Designing a minibinder against a bacterial transglycosylase SLT domain-containing protein

Target sequence: MVTSKSPQFKSWLANGTQIAQGWNFPNVTNMYGEKVTQEAFLKSIIYIESTGVHQKSNGQIITSSCGALGFMQLMPNTARGLGVNPRDPKQNIAGGAKYFGNIFNKGKVAGKPSLDKLIMAGCAYNMGPYSKRLDQSWSSFVNDSKAPKETRRYGLKLKMCLGIKLTTQEEIIAKQLFVPRSQNVDQYARNIYSYAKGIGQ

Starting minibinder sequence: MTLEQNLSNALEVYVRDVKDAVKDLISALTAKKASKKDKKKAFKDFFKDLKDAFKEYGKKVKLAHLHDEYQKQ

Folding the sequences together gives this model.
Amino acid sequence: MVTSKSPQFKSWLANGTQIAQGWNFPNVTNMYGEKVTQEAFLKSIIYIESTGVHQKSNGQIITSSCGALGFMQLMPNTARGLGVNPRDPKQNIAGGAKYFGNIFNKGKVAGKPSLDKLIMAGCAYNMGPYSKRLDQSWSSFVNDSKAPKETRRYGLKLKMCLGIKLTTQEEIIAKQLFVPRSQNVDQYARNIYSYAKGIGQ
Amino acid sequence: MTLEQNLSNALEVYVRDVKDAVKDLISALTAKKASKKDKKKAFKDFFKDLKDAFKEYGKKVKLAHLHDEYQKQ
């Protein structure tokens, strides 16, 4: 089994984090007084995409119904364009970090301010970096019932992973889209933050 | 959370999503001033919502099993 508990994972993450130093990364402080780092961002994506699992005990690479592979759920064609083998756990993380470099430094997300840039970068990773929906701010996007529900969930989960407090309206939307009726959104978000922070620990 | 809790939560959200999709469809089809175009859109939205609900359910089930396997490592 190849996971974020593997002995080599800290080295693989460190390699991806070094690549992420090239991102035009926004300066955001979360609700715990922590600066959101490129490493924390990568761990959050790994949590959302694969829960920290690259390869199962049976040897199968974690694969989506659409063919996305491993820790960061890289599509094979995307990985080829990035010059990485998505089946290799180190190269999978490196490829994801390179892909986010294109998102943070170029295109529709690159010019967005602060928190908007951070969350809309995750949305771009999930729905594709060329979507016209990326012209929207995060606030406009998450409130738009015509926007893809999957990507609206993704951005909310990313906020939770990074420890960024949801607005009252975002809490309402999270309950509508994915938080079970039986659960408090604040506690759900604290649990998600804890799980994302626990990647590689 | 346990595997059982995560699977139960996934099912709860799925059932809620389907119920909401059915409610929205019925509301759109029974509106007094609904045009043919409005009703056609209501069916398109209904099937889109069902597809999204099932896709999300499948993802939650997969992640629940992966999370459980990860915790046991």

All structures and binding outcomes described here are computed predictions, and none has been measured.

Round 1. Three replacements are made together in the binder: Glu12 to Thr, Val13 to Phe and Lys55 to Arg. Predicted binding is reduced relative to the starting design, which remains the incumbent, or best design so far. In that design, Glu12 and Val13 of the first helix lie against a target loop. Glu12 packs against Pro180 and hydrogen bonds to the backbone of Arg181, while Val13 touches Phe178 and Pro180. On the binder's second helix, Lys55 forms a salt bridge with target Glu150. The variant has no reliable placement on the target, so its new contacts cannot be read. Threonine may be too short for the hydrogen bond, or the phenyl ring may fit poorly, but the three effects cannot be separated.

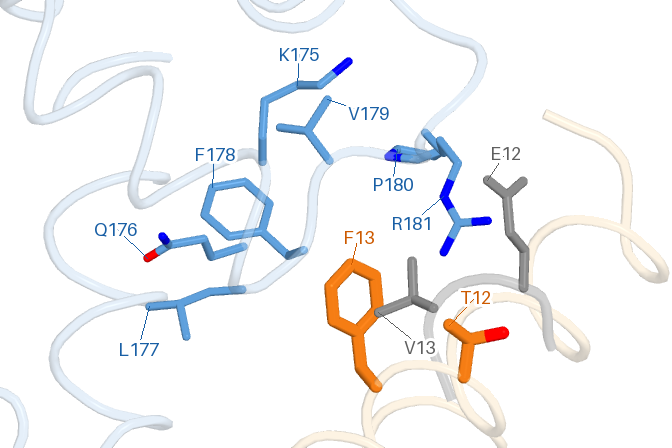
Binder replacements Val13 to Phe and Glu12 to Thr beside target residues Lys175 to Arg181, with old side chains in gray, new ones in orange and the target in blue. These views use one predicted model apiece and draw its polar contacts as dashes; the description keeps to bonds found in a majority of the models.

Round 2. Binder Lys33 to Gly and His67 to Gly together give a large predicted gain. Position 33 is in a loop and has no lasting target contact with either side chain. His67, on the second helix, rests against target Tyr195, whereas Gly67 only grazes target Thr51.

The interface also shifts elsewhere. On the binder's first helix, Asp17 gains salt bridges with target Lys149 and Arg153, and Asp20 gains one with Lys149. Binder Asp49 and Asp52 give up their contacts with Lys149, and Val13 leaves target Pro180. Removing the histidine ring may let the helices settle differently against this positive patch, although neither replacement is tested alone. Both glycines pass into the new incumbent.

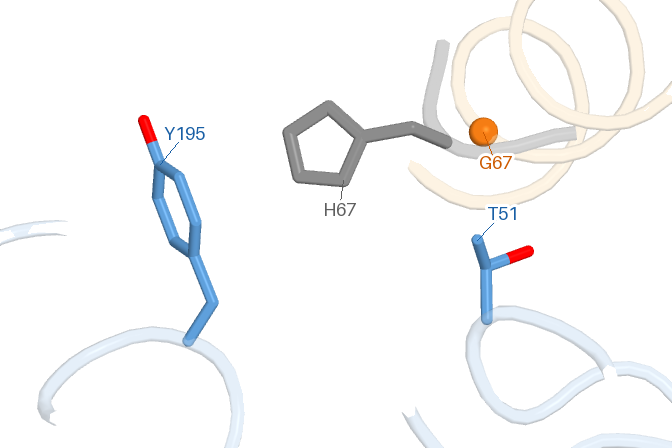
Binder His67 to Gly, shown with target Thr51 and Tyr195.

Round 3. Pairing Gly58 to Leu with Tyr70 to Lys, both on the binder's second helix, is predicted to diminish binding sharply. Gly58 has no regular contact with the target. Tyr70, in contrast, packs against target Thr3, Lys5 and Val53, hydrogen bonds to Ser4, and uses its own backbone to hydrogen bond to Lys5. The variant cannot be positioned with confidence. Those contacts make position 70 the more obvious suspect, but a paired change cannot establish that. The incumbent stays.

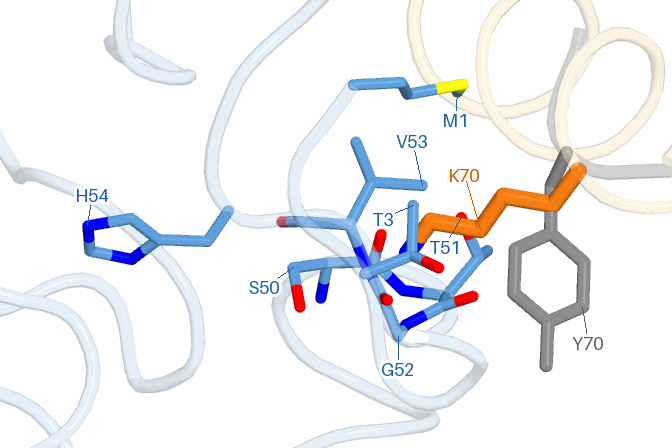
Binder Tyr70 to Lys, with the variant overlaid on the earlier design's pose, near target Met1, Thr3 and Ser50 to His54.

Round 4. Binder Tyr70 to Lys is now made alone, and the predicted effect is strongly negative. Again no dependable pose emerges, so this replacement is enough to unsettle the present incumbent. Tyrosine offers a broad, rigid ring to target Thr3, Lys5 and Val53, whereas lysine is narrow, flexible and positively charged. A reasonable inference is that this particular design relies on the ring to hold its place. The tyrosine is retained.

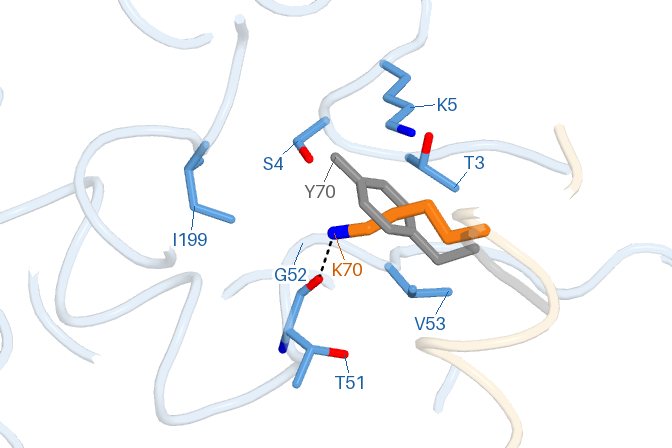
Binder Tyr70 to Lys among target Thr3, Ser4, Lys5, Thr51, Gly52, Val53 and Ile199.

Round 5. Changing binder Arg16 to Leu brings a large predicted loss, and the arginine stays. From the first helix, Arg16 hydrogen bonds to the backbone of target Lys175 and Val179, despite lying near the like charge of target Arg181. Leucine removes that repulsion, but its side chain cannot donate hydrogen bonds, and the variant finds no settled binding position. The backbone bonds appear to be worth more than the nearby charge costs.

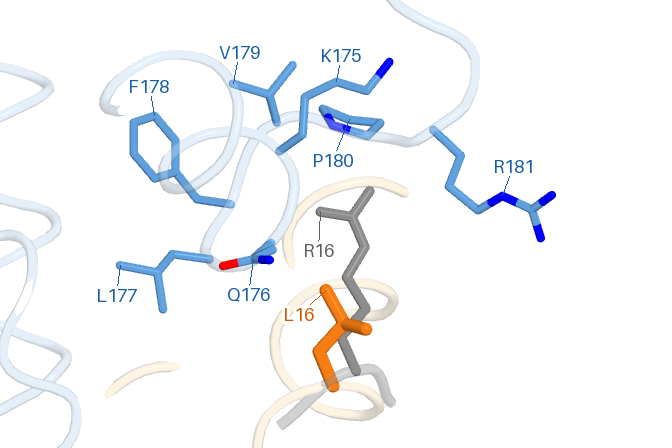
Binder Arg16 to Leu alongside the target stretch from Lys175 to Arg181.

Round 6. A binder carrying Val15 to Ile, Gly58 to Leu and Tyr70 to Lys is far inferior by the score. Neither Val15, on the first helix, nor Gly58 is in steady contact with the target in the incumbent, and the variant's placement is too uncertain to interpret. The loss of Tyr70 could account for the result, as in round 4, and adding Ile15 does not rescue the pair from round 3. Nothing is carried forward.

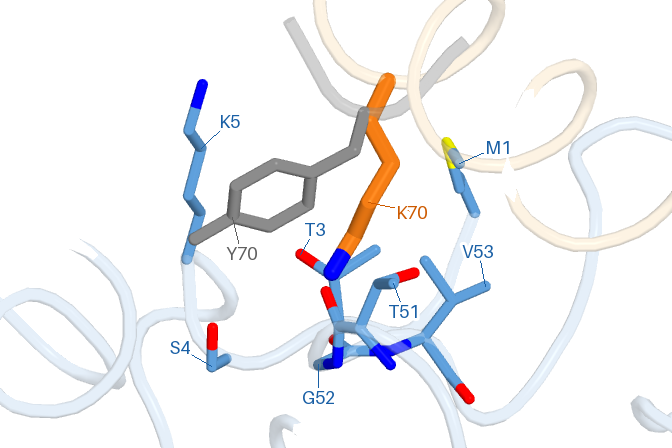
Binder Tyr70 to Lys, with the variant superimposed on the earlier design's pose, beside target Met1, Thr3 to Lys5 and Thr51 to Val53.

Round 7. With binder Lys19 to Asn, predicted binding is essentially unchanged. Lys19 sits on the first helix close to target Arg181, another positive residue, while the neutral Asn19 makes no consistent target contact. Removing a like charge might seem helpful, but flexible side chains in water can often avoid each other, so this repulsion probably costs little. The incumbent keeps Lys19.

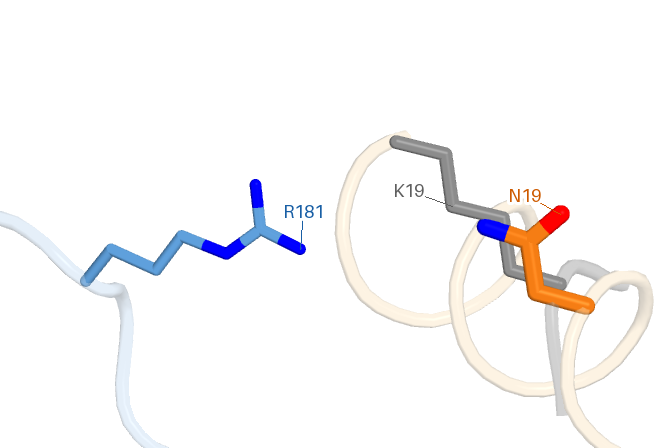
Binder Lys19 to Asn, shown with target Arg181.

Round 8. Binder Ala28 to Gly, combined with Tyr70 to Lys, leaves predicted binding greatly reduced. Ala28 belongs to the first helix and has no steady contact with the target, while Tyr70 holds the patch around target Thr3, Lys5 and Val53. No trustworthy pose is obtained. Because Lys70 alone has the same effect on this incumbent, the round says little about Gly28, and both replacements are set aside.

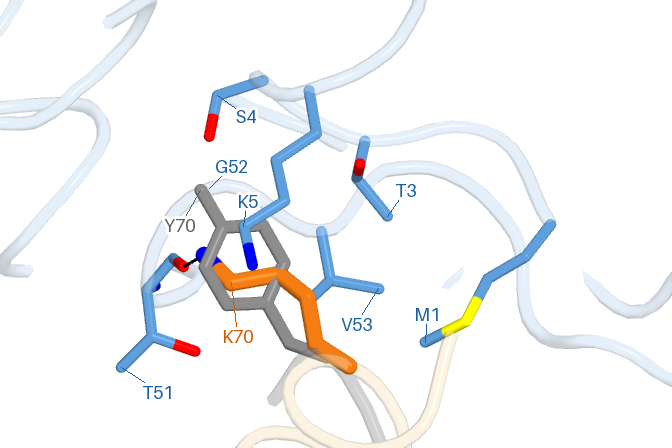
Binder Tyr70 to Lys next to target Met1, Thr3 to Lys5 and Thr51 to Val53.

Round 9. Binder Lys60 to Glu is predicted to boost binding. In the starting design, Lys60 of the second helix hydrogen bonds to the backbone of target Phe178, but in the incumbent it has no stable partner. Glu60 forms a salt bridge with target Lys157. Reversing the charge turns an idle side chain into one that complements the target's positively charged helix, which is the likely source of the gain. This variant becomes the incumbent.

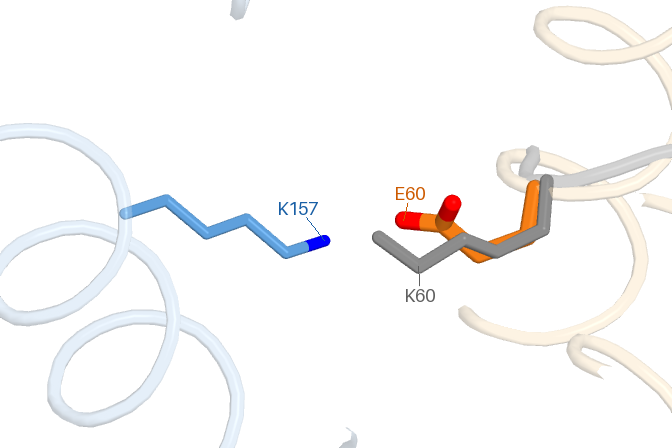
Binder Lys60 to Glu, shown with target Lys157.

Round 10. On its own, binder Ala28 to Gly has a roughly neutral predicted effect. Neither residue engages the target in any sustained way. Glycine generally favors a helix less than alanine does, but no such cost is evident in this comparison. The incumbent keeps Ala28.

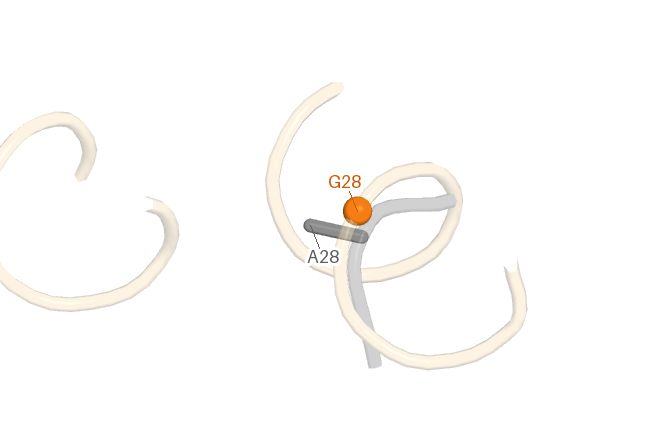
Binder Ala28 to Gly, with no target residue near enough to be drawn.

Round 11. Shortening binder Glu56 to Asp leaves predicted binding about level. Glu56, on the second helix, packs against target Glu150 despite their shared negative charge. Asp56 loses the packing and remains near that charge, but forms a salt bridge with target Arg153. Binder Lys55 also gains a salt bridge with Glu150. The gains and the loss may offset one another, a reminder that added salt bridges need not improve a design. Glu56 is retained.

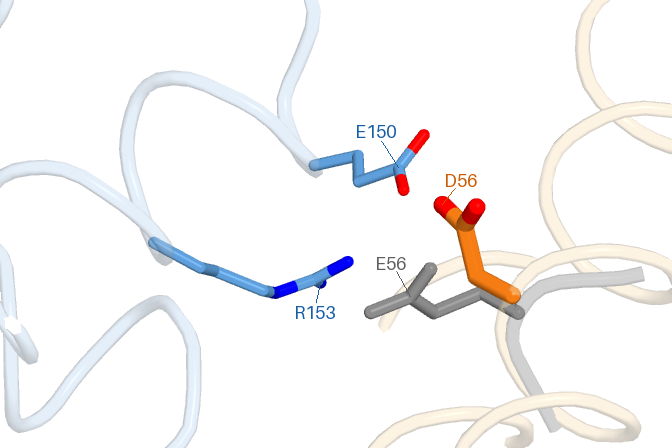
Binder Glu56 to Asp, shown with target Glu150 and Arg153.

Round 12. Binder Val15 to Ile yields neither a clear predicted gain nor a clear loss. Both side chains are branched and nonpolar, and neither makes a lasting contact with the target from this spot on the first helix. The extra carbon seems to have little bearing on the interface, and the incumbent stands.

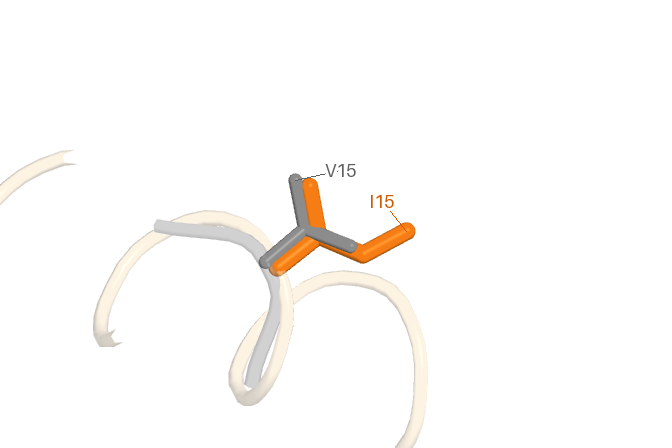
Binder Val15 to Ile, with no target residue within drawing range.

Round 13. The binder receives Glu12 to Tyr, Glu69 to Asp and Gln71 to Arg, and the predicted effect is negative. Near the end of the second helix little changes: Asp69 packs against target Met1 as Glu69 does, and position 71 only brushes target Lys5 with either residue. On the first helix, Tyr12 keeps the packing against target Pro180 but loses the hydrogen bond to the backbone of Arg181. Binder Arg16 also loses its bond to the backbone of target Val179, while gaining contact with Gln176. A weaker hold on this loop is a plausible explanation, though no single replacement can be blamed. All three are dropped.

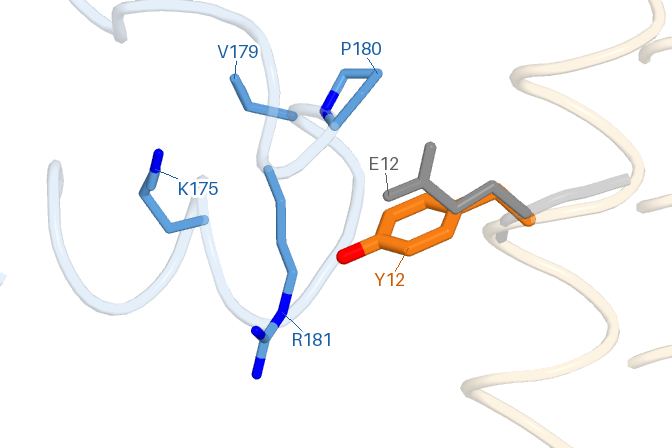
Binder Glu12 to Tyr near target Lys175, Val179, Pro180 and Arg181.

Round 14. A large predicted loss follows binder Asp20 to Ile. Asp20, on the first helix, forms a salt bridge with target Lys149, which the uncharged Ile20 scarcely reaches. Binder Asp17 loses its own bridge to Lys149 as well, and Glu56 no longer packs against target Glu150. The aspartate thus appears to steady neighboring contacts besides supplying its own, and it stays in the incumbent.

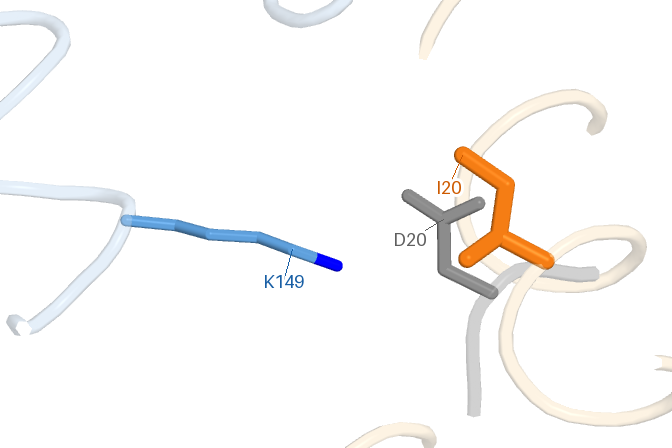
Binder Asp20 to Ile, shown with target Lys149.

Round 15. Binder Val13 to Gln, Gly58 to Leu and Tyr70 to Lys are made together, and predicted binding is improved. Val13 touches target Phe178, while the longer Gln13 packs against both Phe178 and Arg153. Leu58, like the glycine before it, has no steady target contact. Lys70 preserves the tyrosine's packing against target Thr3, Lys5 and Val53 and the hydrogen bonds with Ser4 and Lys5. It loses contact with Gly52 but adds a hydrogen bond to the backbone of Thr51. Binder Gln73 stops packing against Lys5. All three replacements are kept.

Leu58 and Lys70 are the same pair that gives a large predicted loss in round 3, but Glu60 and Gln13 are now present. One or both may secure the pose enough for lysine to take over the tyrosine's role, although the contacts do not settle this. The gain belongs to the combination and does not show that lysine is preferable to tyrosine.

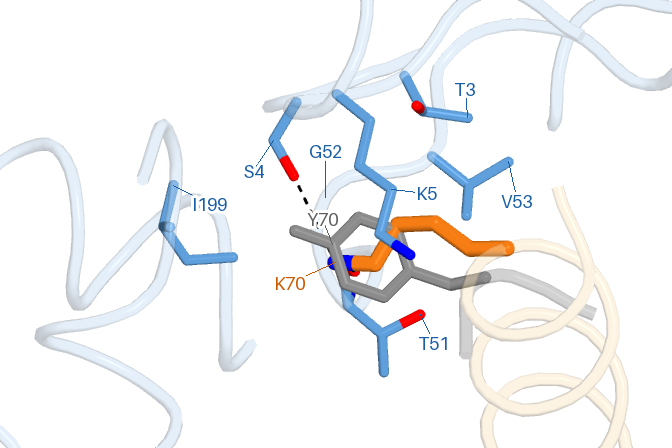
Binder Tyr70 to Lys surrounded by target Thr3 to Lys5, Thr51 to Val53 and Ile199.

The design from round 15 is the best overall, with a confidently modelled interface and a large predicted gain over the start. It carries Val13 to Gln, Lys33 to Gly, Gly58 to Leu, Lys60 to Glu, His67 to Gly and Tyr70 to Lys.

Final sequence: MTLEQNLSNALEQYVRDVKDAVKDLISALTAKGASKKDKKKAFKDFFKDLKDAFKEYLKEVKLAHLGDEKQKQ

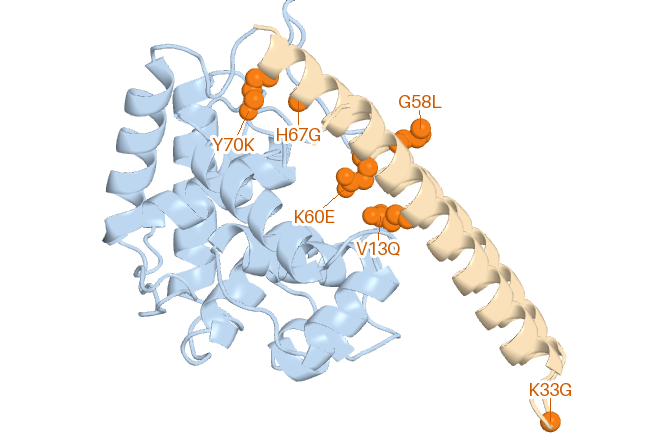
The whole final complex, with the target in pale blue, the binder in pale orange and side chains that differ from the start as orange spheres.

For this target, the predictions favor acidic binder residues at 17, 20 and 60, facing target Lys149, Arg153 and Lys157. Either Glu or Asp serves at 56, and binder Lys59 complements target Glu150. Along target Lys175 to Arg181, they favor side chains that hydrogen bond to the backbone, as binder Arg16 and Glu12 do, with Gln13 packing against Phe178. At the other end of the interface, binder Leu63 and Leu66 provide nonpolar packing around target Thr51, Val53 and Ile62, and glycine is compatible with position 67. Position 70 calls for a side chain that can both pack and hydrogen bond near target Thr3 to Lys5: tyrosine does so throughout, and lysine only in the final combination.

The predictions argue against nonpolar replacements at binder positions 16 and 20, and suggest caution about disturbing Glu12. They show little to gain from the changes tried at 15, 19 and 28, and they warn against assuming that a replacement will behave the same way once the rest of the binder has changed.